# Designing a minibinder for a Rhynchospora DC-UbP/UBTD2 protein

The target is a DC-UbP/UBTD2 N-terminal domain-containing protein from Rhynchospora, possibly just one domain of it. Its site is mostly helical, with alanines, a leucine and an isoleucine set among polar and charged residues.

Nothing here has been assayed: all structures and effects on binding are a model's predictions.

Target sequence: MGCAGSTPSGAEETPKKLRKPKPWKHTEAITVEQLRQMRDEFWDTSPHYGGRKEIWDALKAATEADLSLAQAIIDSAGIIVSNPDLSLCYDALGNKYELPKFVLSEPTNLIRDS

Starting binder, 70 residues: NEEIEKEAEKIFKEYLEAKKEGKLPNSGEENGEKIDIIRLIFKVMSKYSAKEFVELAKIVLEMVEKEKNQ

Predicted starting complex, target first:
Amino acid sequence: MGCAGSTPSGAEETPKKLRKPKPWKHTEAITVEQLRQMRDEFWDTSPHYGGRKEIWDALKAATEADLSLAQAIIDSAGIIVSNPDLSLCYDALGNKYELPKFVLSEPTNLIRDS
Amino acid sequence: NEEIEKEAEKIFKEYLEAKKEGKLPNSGEENGEKIDIIRLIFKVMSKYSAKEFVELAKIVLEMVEKEKNQ
Repeated sequence: MGCAGSTPSGAEETPKKLRKPKPWKHTEAITVEQLRQMRDEFWDTSPHYGGRKEIWDALKAATEADLSLAQAIIDSAGIIVSNPDLSLCYDALGNKYELPKFVLSEPTNLIRDS
Repeated sequence: NEEIEKEAEKIFKEYLEAKKEGKLPNSGEENGEKIDIIRLIFKVMSKYSAKEFVELAKIVLEMVEKEKNQ
């Protein structure tokens, strides 16, 4: 008596190629300067809680680049992408890197300051 | 920026020299040229902001494309 279970072939996509983040709306409309301050605080603070400086720097550069260059940066740094929008990734040592929406893209309700 | 342009020129020369000597690890691979260039730029990454790094990478990649079109 045996269970000849066929392994369910999960069509799990292994993320290899980056994609644009989904549009998102902040709970309150914020200005460009406020967004800049939020981003600066995130990038200044997050490395204190773990991960490698080199990877944090590469991730910051990737968020500033278009998709093609971002892909090259990620590949060159050996970053393992779990979410294709870069919201979750790892390095080869297993350190986890989580990027919030506000560093990945601008909210749809951003206020221009001019 | 003048400093970024000087650094880009230096990296481009390093890339060409390494290519001539056959020292580029990814030279035969898809996107390997771009990866090899980015890794050369990683060596100076601590000197520059993320924005400056991206600008530097764009400039060097442009120099490489122009060289190919001659």

The binder's second helix meets target Asp57, Ala58 and residues between Ser68 and Ala77. Its third helix lies over target Ala61, Glu64 and Leu69. Every mutation is made in the binder, and each mutant is built from and compared with the running best, initially the starting design.

## Glutamate 30 to proline, methionine 45 to isoleucine

Glu30 sits in a loop without steady target contact, while Met45, in helix 2, rests on target Asp57 and Ala58. Should we consider this mutant a downgrade?

Prediction: Yes, a downgrade. Ile45 touches only target Asp57. The lost contact may matter, or proline may constrain the loop unfavorably. Neither mutation is kept.

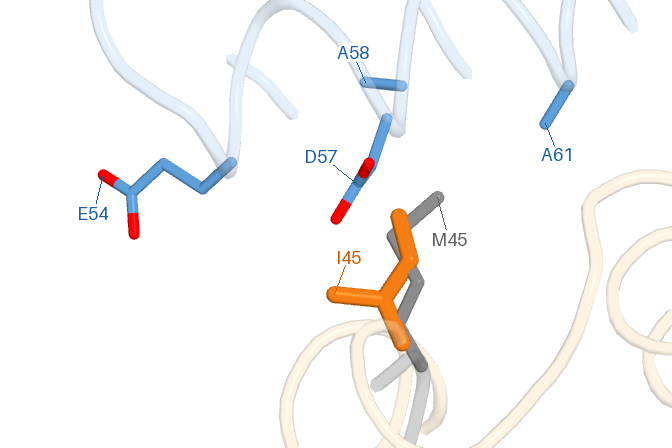
Methionine 45 (gray) to isoleucine (orange), with target residues including Asp57 and Ala58 (blue). The close-ups each come from a single predicted structure, whose polar contacts are dashed; the text follows the consensus of the predictions, so the two can differ.

## Lysine 34 to isoleucine, phenylalanine 42 to leucine, methionine 45 to isoleucine, valine 60 to glycine

In helix 2, Lys34 hydrogen-bonds to target Ser68 and touches Ala72, Phe42 meets target Ser76 and Ala77, and Met45 meets target Asp57 and Ala58. Val60, in helix 3, has no steady contact. Would these mutations make binding worse or better?

Prediction: Better, and this becomes the running best. Leu42 and Ile45 keep their predecessors' partners, Ile34 only grazes target Ala72 and Ser76, and binder Ala50 loses target Ala61. Compact aliphatic side chains may fit this surface more comfortably, but no single mutation can take the credit.

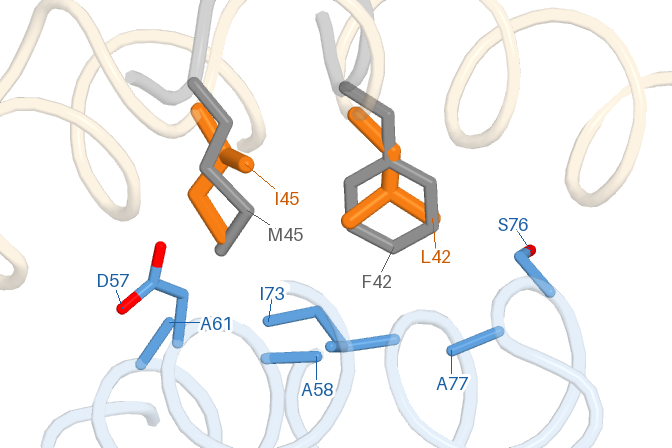
Phenylalanine 42 to leucine and methionine 45 to isoleucine, with target Asp57, Ala58, Ser76 and Ala77.

## Isoleucine 34 to asparagine, isoleucine 38 to threonine, isoleucine 45 to tyrosine, alanine 50 to phenylalanine

Ile34 grazes the site, Ile38 touches target Ser76, and Ile45 meets target Asp57 and Ala58. Ala50, in helix 3, lies against target Lys60 and Glu64. If we can afford only mutants that improve binding, does this qualify?

Prediction: It doesn't; binding drops sharply, and the binder cannot be placed with confidence. Two polar substitutions may weaken hydrophobic packing while two new rings crowd the interface.

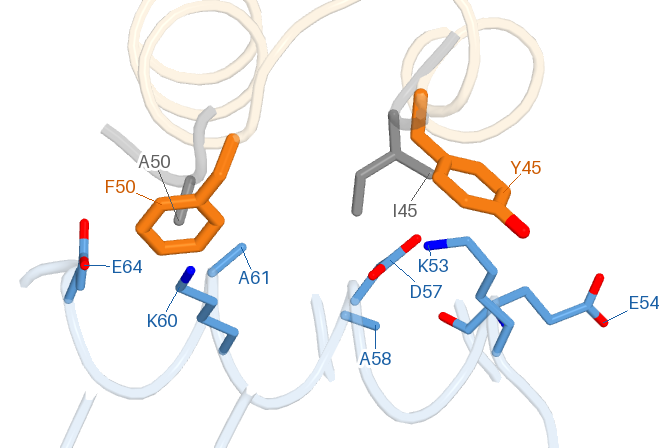
Alanine 50 to phenylalanine and isoleucine 45 to tyrosine, with target Asp57, Lys60 and Glu64.

## Lysine 10 to glutamate, isoleucine 38 to valine

Lys10, in helix 1, has no steady target partner; Ile38 touches target Ser76. Does this pair impair binding?

Prediction: No, binding is left about intact, and the running best stands. Val38 meets target Ala72 and Ser76, suggesting that a shorter branched side chain suffices.

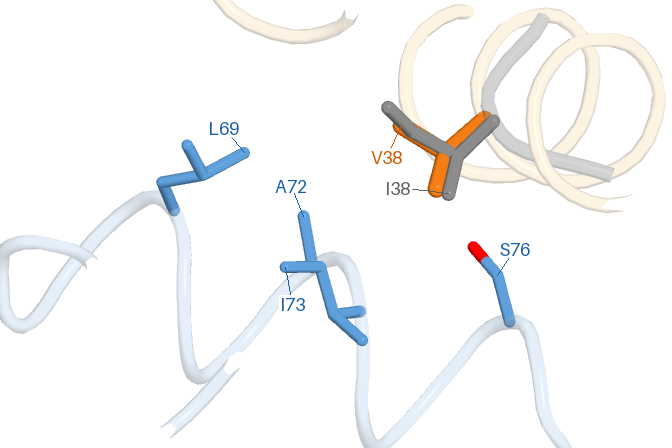
Isoleucine 38 to valine, with target Ala72 and Ser76.

## Isoleucine 38 to phenylalanine, valine 54 to isoleucine

Ile38 meets target Ser76, and Val54, in helix 3, nestles among target Ala61, Glu64, Ala65 and Leu69. Does enlarging both make the binder bind better?

Prediction: No, it binds worse. Ile54 keeps the same partners, Phe38 adds target Leu69, Ala72 and Ile73, and binder Ser46 gains a hydrogen bond to target Asp57. However, binder Ile35 and Arg39 lose target Ser76, including Arg39's hydrogen bond to its backbone. The added bulk may lever that stretch of helix away.

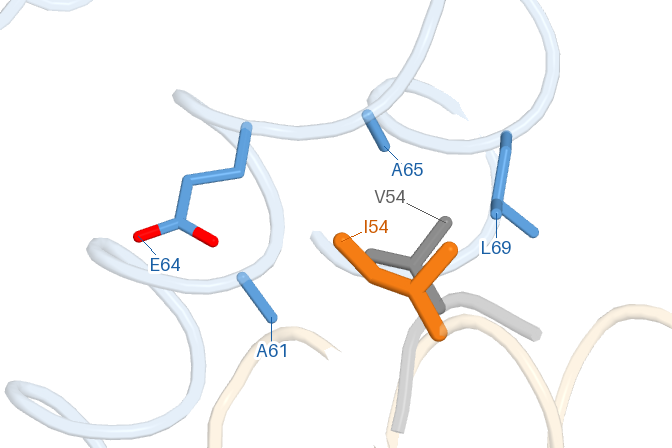
Valine 54 to isoleucine, with target Ala61, Glu64, Ala65 and Leu69.

## Isoleucine 45 to glutamine, alanine 50 to arginine, lysine 51 to alanine, lysine 58 to methionine

Ile45 meets target Asp57 and Ala58, and Ala50 meets target Lys60 and Glu64. Lys51 makes a backbone hydrogen bond to target Glu64, and Lys58 touches target Leu69. Do these mutations disrupt association?

Prediction: Yes, severely, leaving no reliable bound arrangement. One possible cause is a long, positive arginine forced beside target Lys60.

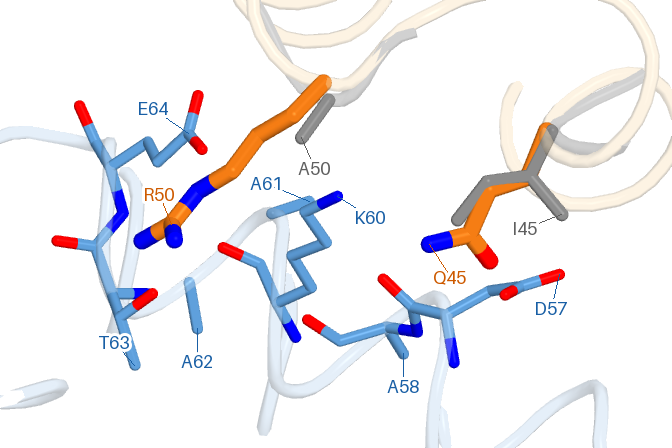
Alanine 50 to arginine and isoleucine 45 to glutamine, overlaid on the earlier pose with target Asp57, Lys60 and Glu64.

## Glutamate 2 to lysine, isoleucine 38 to valine

Glu2, in helix 1, makes no lasting contact; Ile38 rests on target Ser76. Is this a downgrade from the running best?

Prediction: No, essentially a lateral move, and it is not kept. Val38 again meets target Ala72 and Ser76, which supports valine as a substitute here.

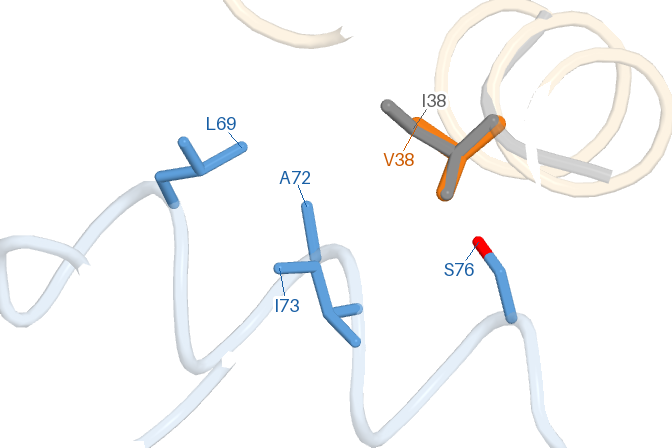
Isoleucine 38 to valine, beside target Ala72 and Ser76.

## Asparagine 1 to serine, glutamate 29 to proline, lysine 43 to arginine, isoleucine 45 to methionine

Loop residues Asn1 and Glu29, and Lys43 in helix 2, lack steady contacts. Ile45 touches target Asp57 and Ala58. Would binding be worse or better?

Prediction: Worse, although Met45 also reaches target Glu54. Flexible methionine may cost more to hold still, or proline may strain the loop.

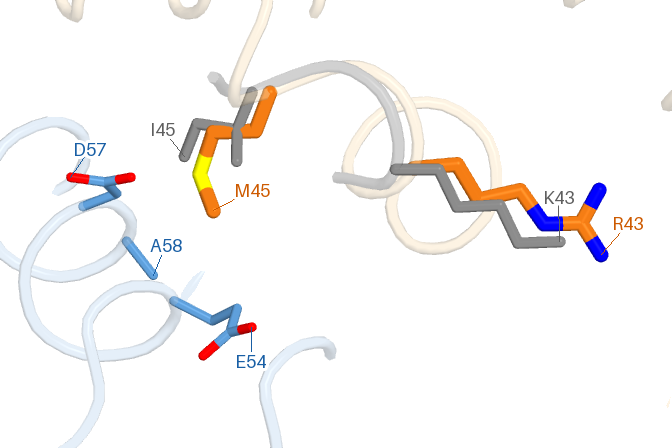
Isoleucine 45 to methionine and lysine 43 to arginine, with target Glu54, Asp57 and Ala58.

## Isoleucine 34 to tyrosine, leucine 42 to phenylalanine

Ile34 brushes target Ala72 and Ser76, while Leu42 sits against target Ser76 and Ala77. With a budget only for improvements, does this mutant qualify?

Prediction: It doesn't; binding falls steeply. Tyr34 finds no steady partner, while Phe42 adds target Ala58 and Ile73. The rings may fit poorly, though the contacts alone do not explain so large a loss.

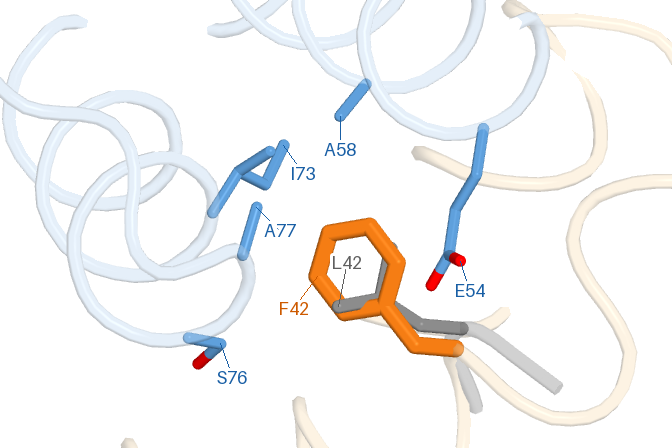
Leucine 42 to phenylalanine, with target Ala58, Ile73, Ser76 and Ala77.

## Phenylalanine 53 to leucine, leucine 61 to isoleucine

In helix 3, Phe53 presses on target Ala61 and Ile73, and Leu61 just reaches target Leu69. Do these mutations impair binding?

Prediction: Yes, binding is impaired. Leu53 loses target Ile73 and only skims Ala61, which binder Ala50 now touches. Ile61 still grazes target Leu69. The ring probably spans a hydrophobic gap that leucine cannot fill.

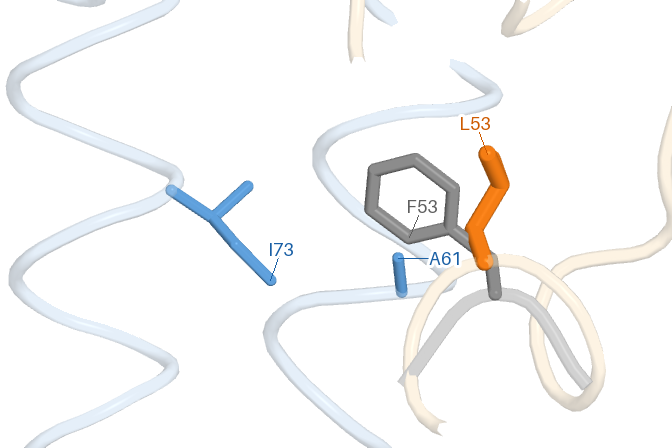
Phenylalanine 53 to leucine, with target Ala61 and Ile73.

## Isoleucine 4 to leucine, lysine 43 to arginine

Neither Ile4, in helix 1, nor Lys43, in helix 2, steadily touches the target. Does this mutant bind better?

Prediction: Yes, binding goes up, and this becomes the running best. Neither new residue has a steady target partner, so contacts do not explain the gain. Leucine favors helices more than isoleucine does and might steady the fold, but neither mutation is tested alone.

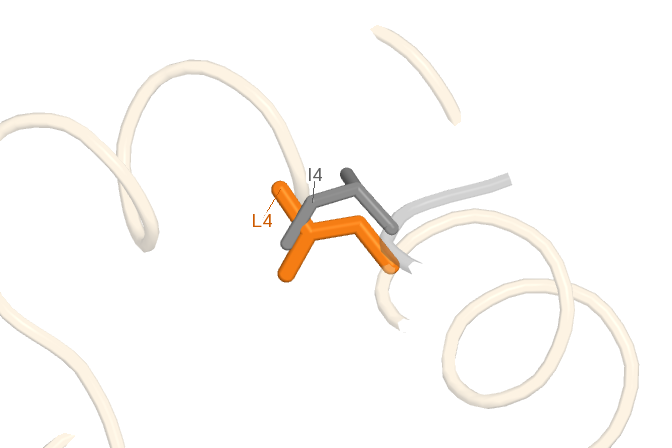
Isoleucine 4 to leucine, with no target residue near enough to draw.

## Isoleucine 38 to valine, isoleucine 41 to leucine

Ile38 touches target Ser76; Ile41, a turn along helix 2, has no steady contact. Does this pair disrupt association?

Prediction: No, association is essentially unaffected, and the running best stands. Val38 meets target Ala72, Ile73 and Ser76, and binder Ile35 gains a backbone hydrogen bond to that serine. Extra contacts need not mean stronger predicted binding.

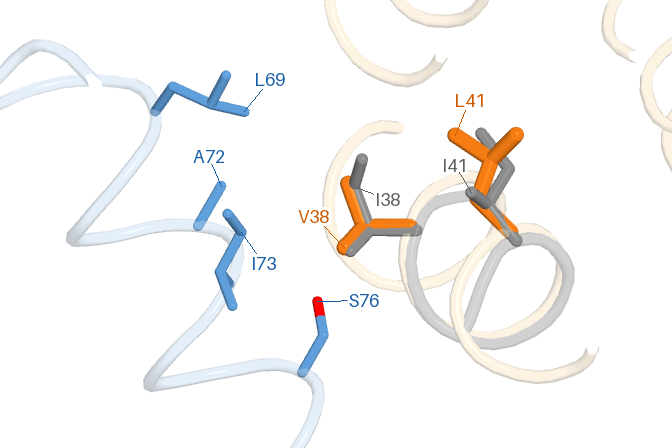
Isoleucine 38 to valine and isoleucine 41 to leucine, with target Ala72, Ile73 and Ser76.

## Isoleucine 38 to leucine, leucine 42 to phenylalanine

Both residues lean on target Ser76, and Leu42 also meets target Ala77. Should we count this mutant as a downgrade?

Prediction: Yes, a downgrade. Leu38 adds target Ala72, and Phe42 adds target Ala58 and Ile73. But binder Ile35 loses target Asp75, and binder Ala57 loses target Leu69, suggesting that the new packing displaces the old.

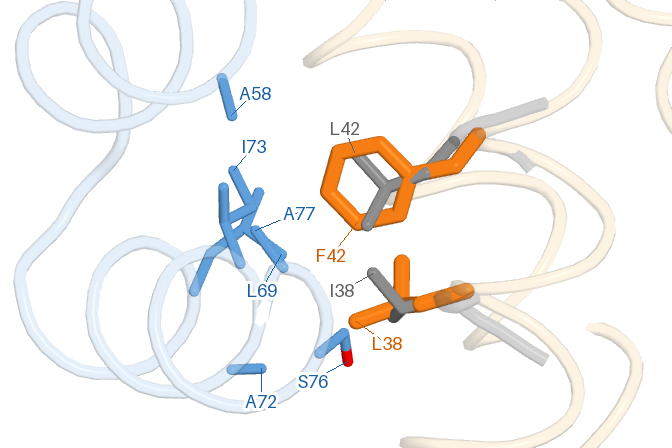
Leucine 42 to phenylalanine and isoleucine 38 to leucine, with target Ala58, Ala72, Ile73 and Ser76.

## Isoleucine 35 to aspartate, arginine 39 to glutamine, leucine 42 to phenylalanine, isoleucine 45 to leucine

Along helix 2, Ile35 touches target Asp75 and Ser76, and Arg39 hydrogen-bonds to that serine's backbone. Leu42 meets target Ser76 and Ala77, and Ile45 meets target Asp57 and Ala58. Would binding get worse or better?

Prediction: Far worse, with no trustworthy placement on the target. Asp35 may repel target Asp75, and the shorter Gln39 may miss the hydrogen bond.

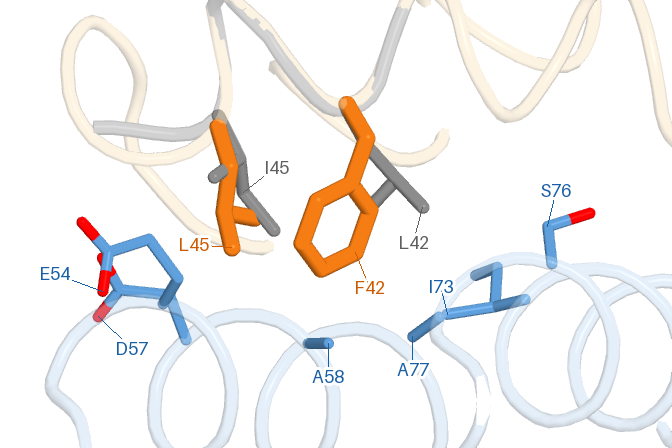
Leucine 42 to phenylalanine and isoleucine 45 to leucine, overlaid on the earlier pose with target Asp57, Ala58 and Ser76.

## Leucine 42 to phenylalanine, isoleucine 45 to methionine

Leu42 covers target Ser76 and Ala77, and Ile45 covers target Asp57 and Ala58. If we pay only for improved binding, does restoring both starting residues qualify?

Prediction: It doesn't; binding goes down. Phe42 adds target Ala58 and Ile73, but Met45 keeps only target Asp57, and binder Ile35 loses target Asp75. Leucine and isoleucine seem to fit better as a pair, though their separate shares remain unknown.

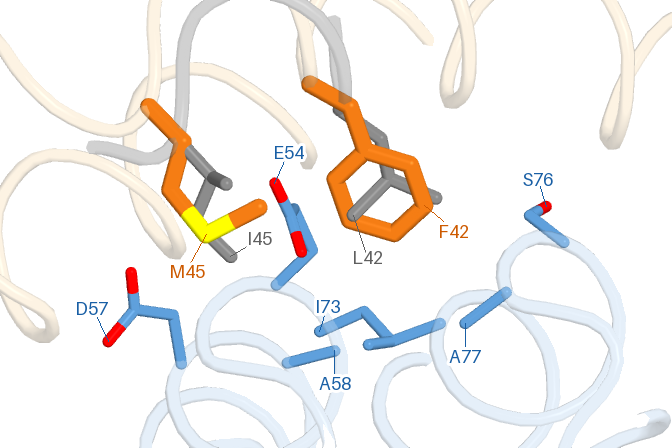
Leucine 42 to phenylalanine and isoleucine 45 to methionine, with target Asp57, Ala58 and Ile73.

## Glutamate 2 to lysine, serine 27 to glutamate

Neither Glu2, in helix 1, nor Ser27, in a loop, holds a target contact. Do these charge changes impair binding?

Prediction: No, binding stays about intact, probably because both positions remain outside the interface. Neither mutation is kept.

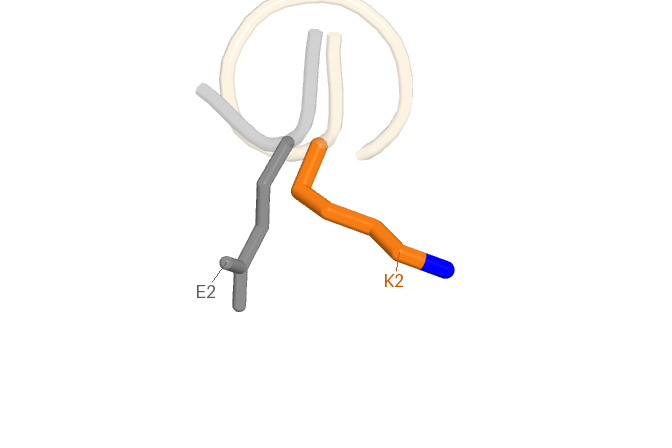
Glutamate 2 to lysine, with no target residue near enough to draw.

## Leucine 24 to phenylalanine, isoleucine 35 to lysine, isoleucine 37 to valine, isoleucine 45 to methionine

Leu24, in a loop, and Ile37, in helix 2, lack steady contacts. Ile35 meets target Asp75 and Ser76, and Ile45 meets target Asp57 and Ala58. Does this mutant bind better?

Prediction: No, it binds far worse. Yet Lys35 touches target Asp75 and makes a backbone hydrogen bond to target Ser76, Met45 adds target Glu54, and binder Ile38 gains target Ile73. These contacts do not explain the loss; the binder's own packing may suffer.

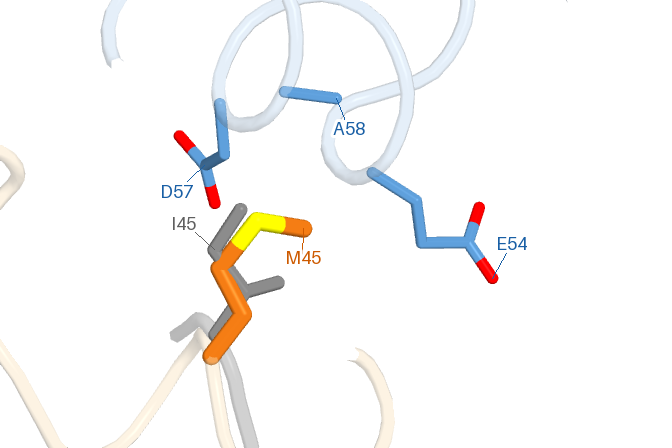
Isoleucine 45 to methionine, with target Glu54, Asp57 and Ala58.

## Isoleucine 38 to histidine, isoleucine 45 to leucine, lysine 51 to tyrosine, valine 54 to methionine

Ile38 touches target Ser76, and Ile45 touches target Asp57 and Ala58. Lys51 has its backbone hydrogen bond to target Glu64, and Val54 sits among target Ala61, Glu64 and Ala65. Do these mutations disrupt association?

Prediction: Yes, severely, and no confident complex emerges. A polar ring at 38 and a longer side chain at 54 may both be hard to accommodate.

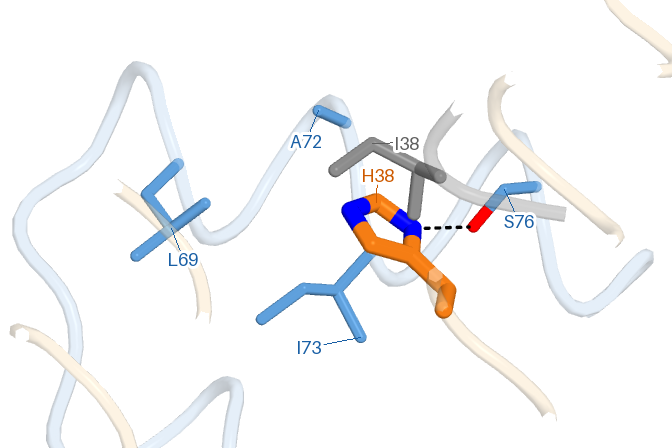
Isoleucine 38 to histidine, with target Leu69, Ala72, Ile73 and Ser76.

## Arginine 39 to tyrosine, alanine 57 to glutamine, lysine 58 to arginine, leucine 61 to methionine

Arg39 hydrogen-bonds to the backbone of target Ser76. Binder Ala57 and Lys58 rest on target Leu69, which binder Leu61 just brushes. Is this mutant a downgrade?

Prediction: Yes, a large one, with the binder's placement left uncertain. Tyrosine may forfeit the hydrogen bond, and glutamine may crowd target Leu69.

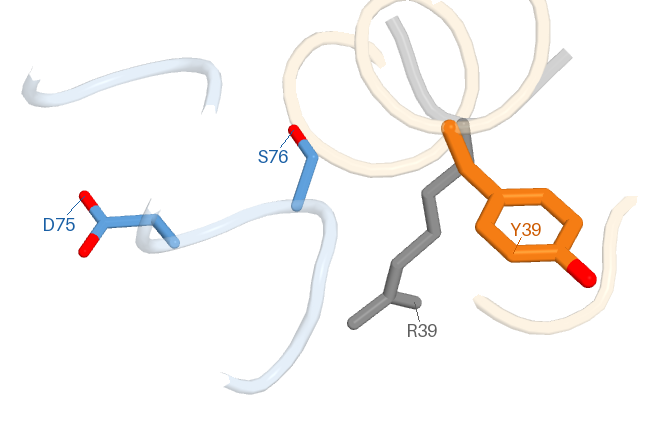
Arginine 39 to tyrosine, overlaid on the earlier pose with target Asp75 and Ser76.

## What this target wants from a binder

The best design overall carries isoleucine 4 to leucine, lysine 34 to isoleucine, phenylalanine 42 to leucine, lysine 43 to arginine, methionine 45 to isoleucine and valine 60 to glycine. It is predicted to bind better than the start, with a confidently modelled interface.

Final sequence: NEELEKEAEKIFKEYLEAKKEGKLPNSGEENGEIIDIIRLILRVISKYSAKEFVELAKIGLEMVEKEKNQ

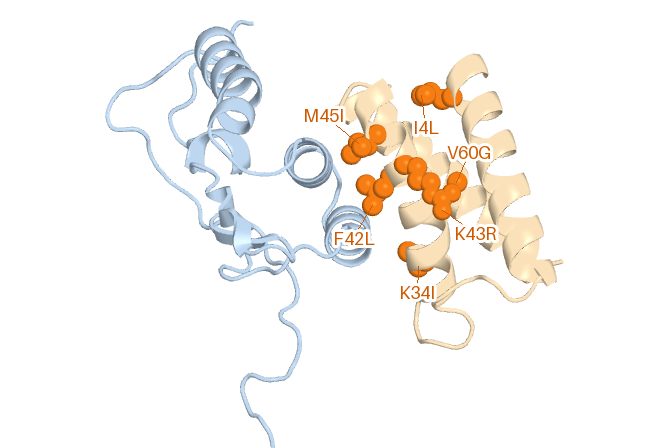
The final complex, with the target pale blue, the binder pale orange and side chains that differ from the start as orange spheres.

On helix 2, the predictions favor medium-sized aliphatic side chains: Ile35 against target Asp75 and Ser76, isoleucine or valine at 38, Leu42 against target Ser76 and Ala77, and Ile45 against target Asp57 and Ala58. Arg39 adds a hydrogen bond to the backbone of target Ser76.

On helix 3, they favor aromatic Phe53 across target Ala61 and Ile73, surrounded by small binder residues Ala50, Val54 and Ala57. Lys51 supplies a backbone hydrogen bond to target Glu64, and Lys58 lies against target Leu69.

They disfavor rings at binder positions 38 and 42, charge at 35, and extra bulk at 50, 54 and 57, although each warning rests on mutations made in combination. Above all, they favor preserving the fit of both helices over reaching additional target residues with larger side chains.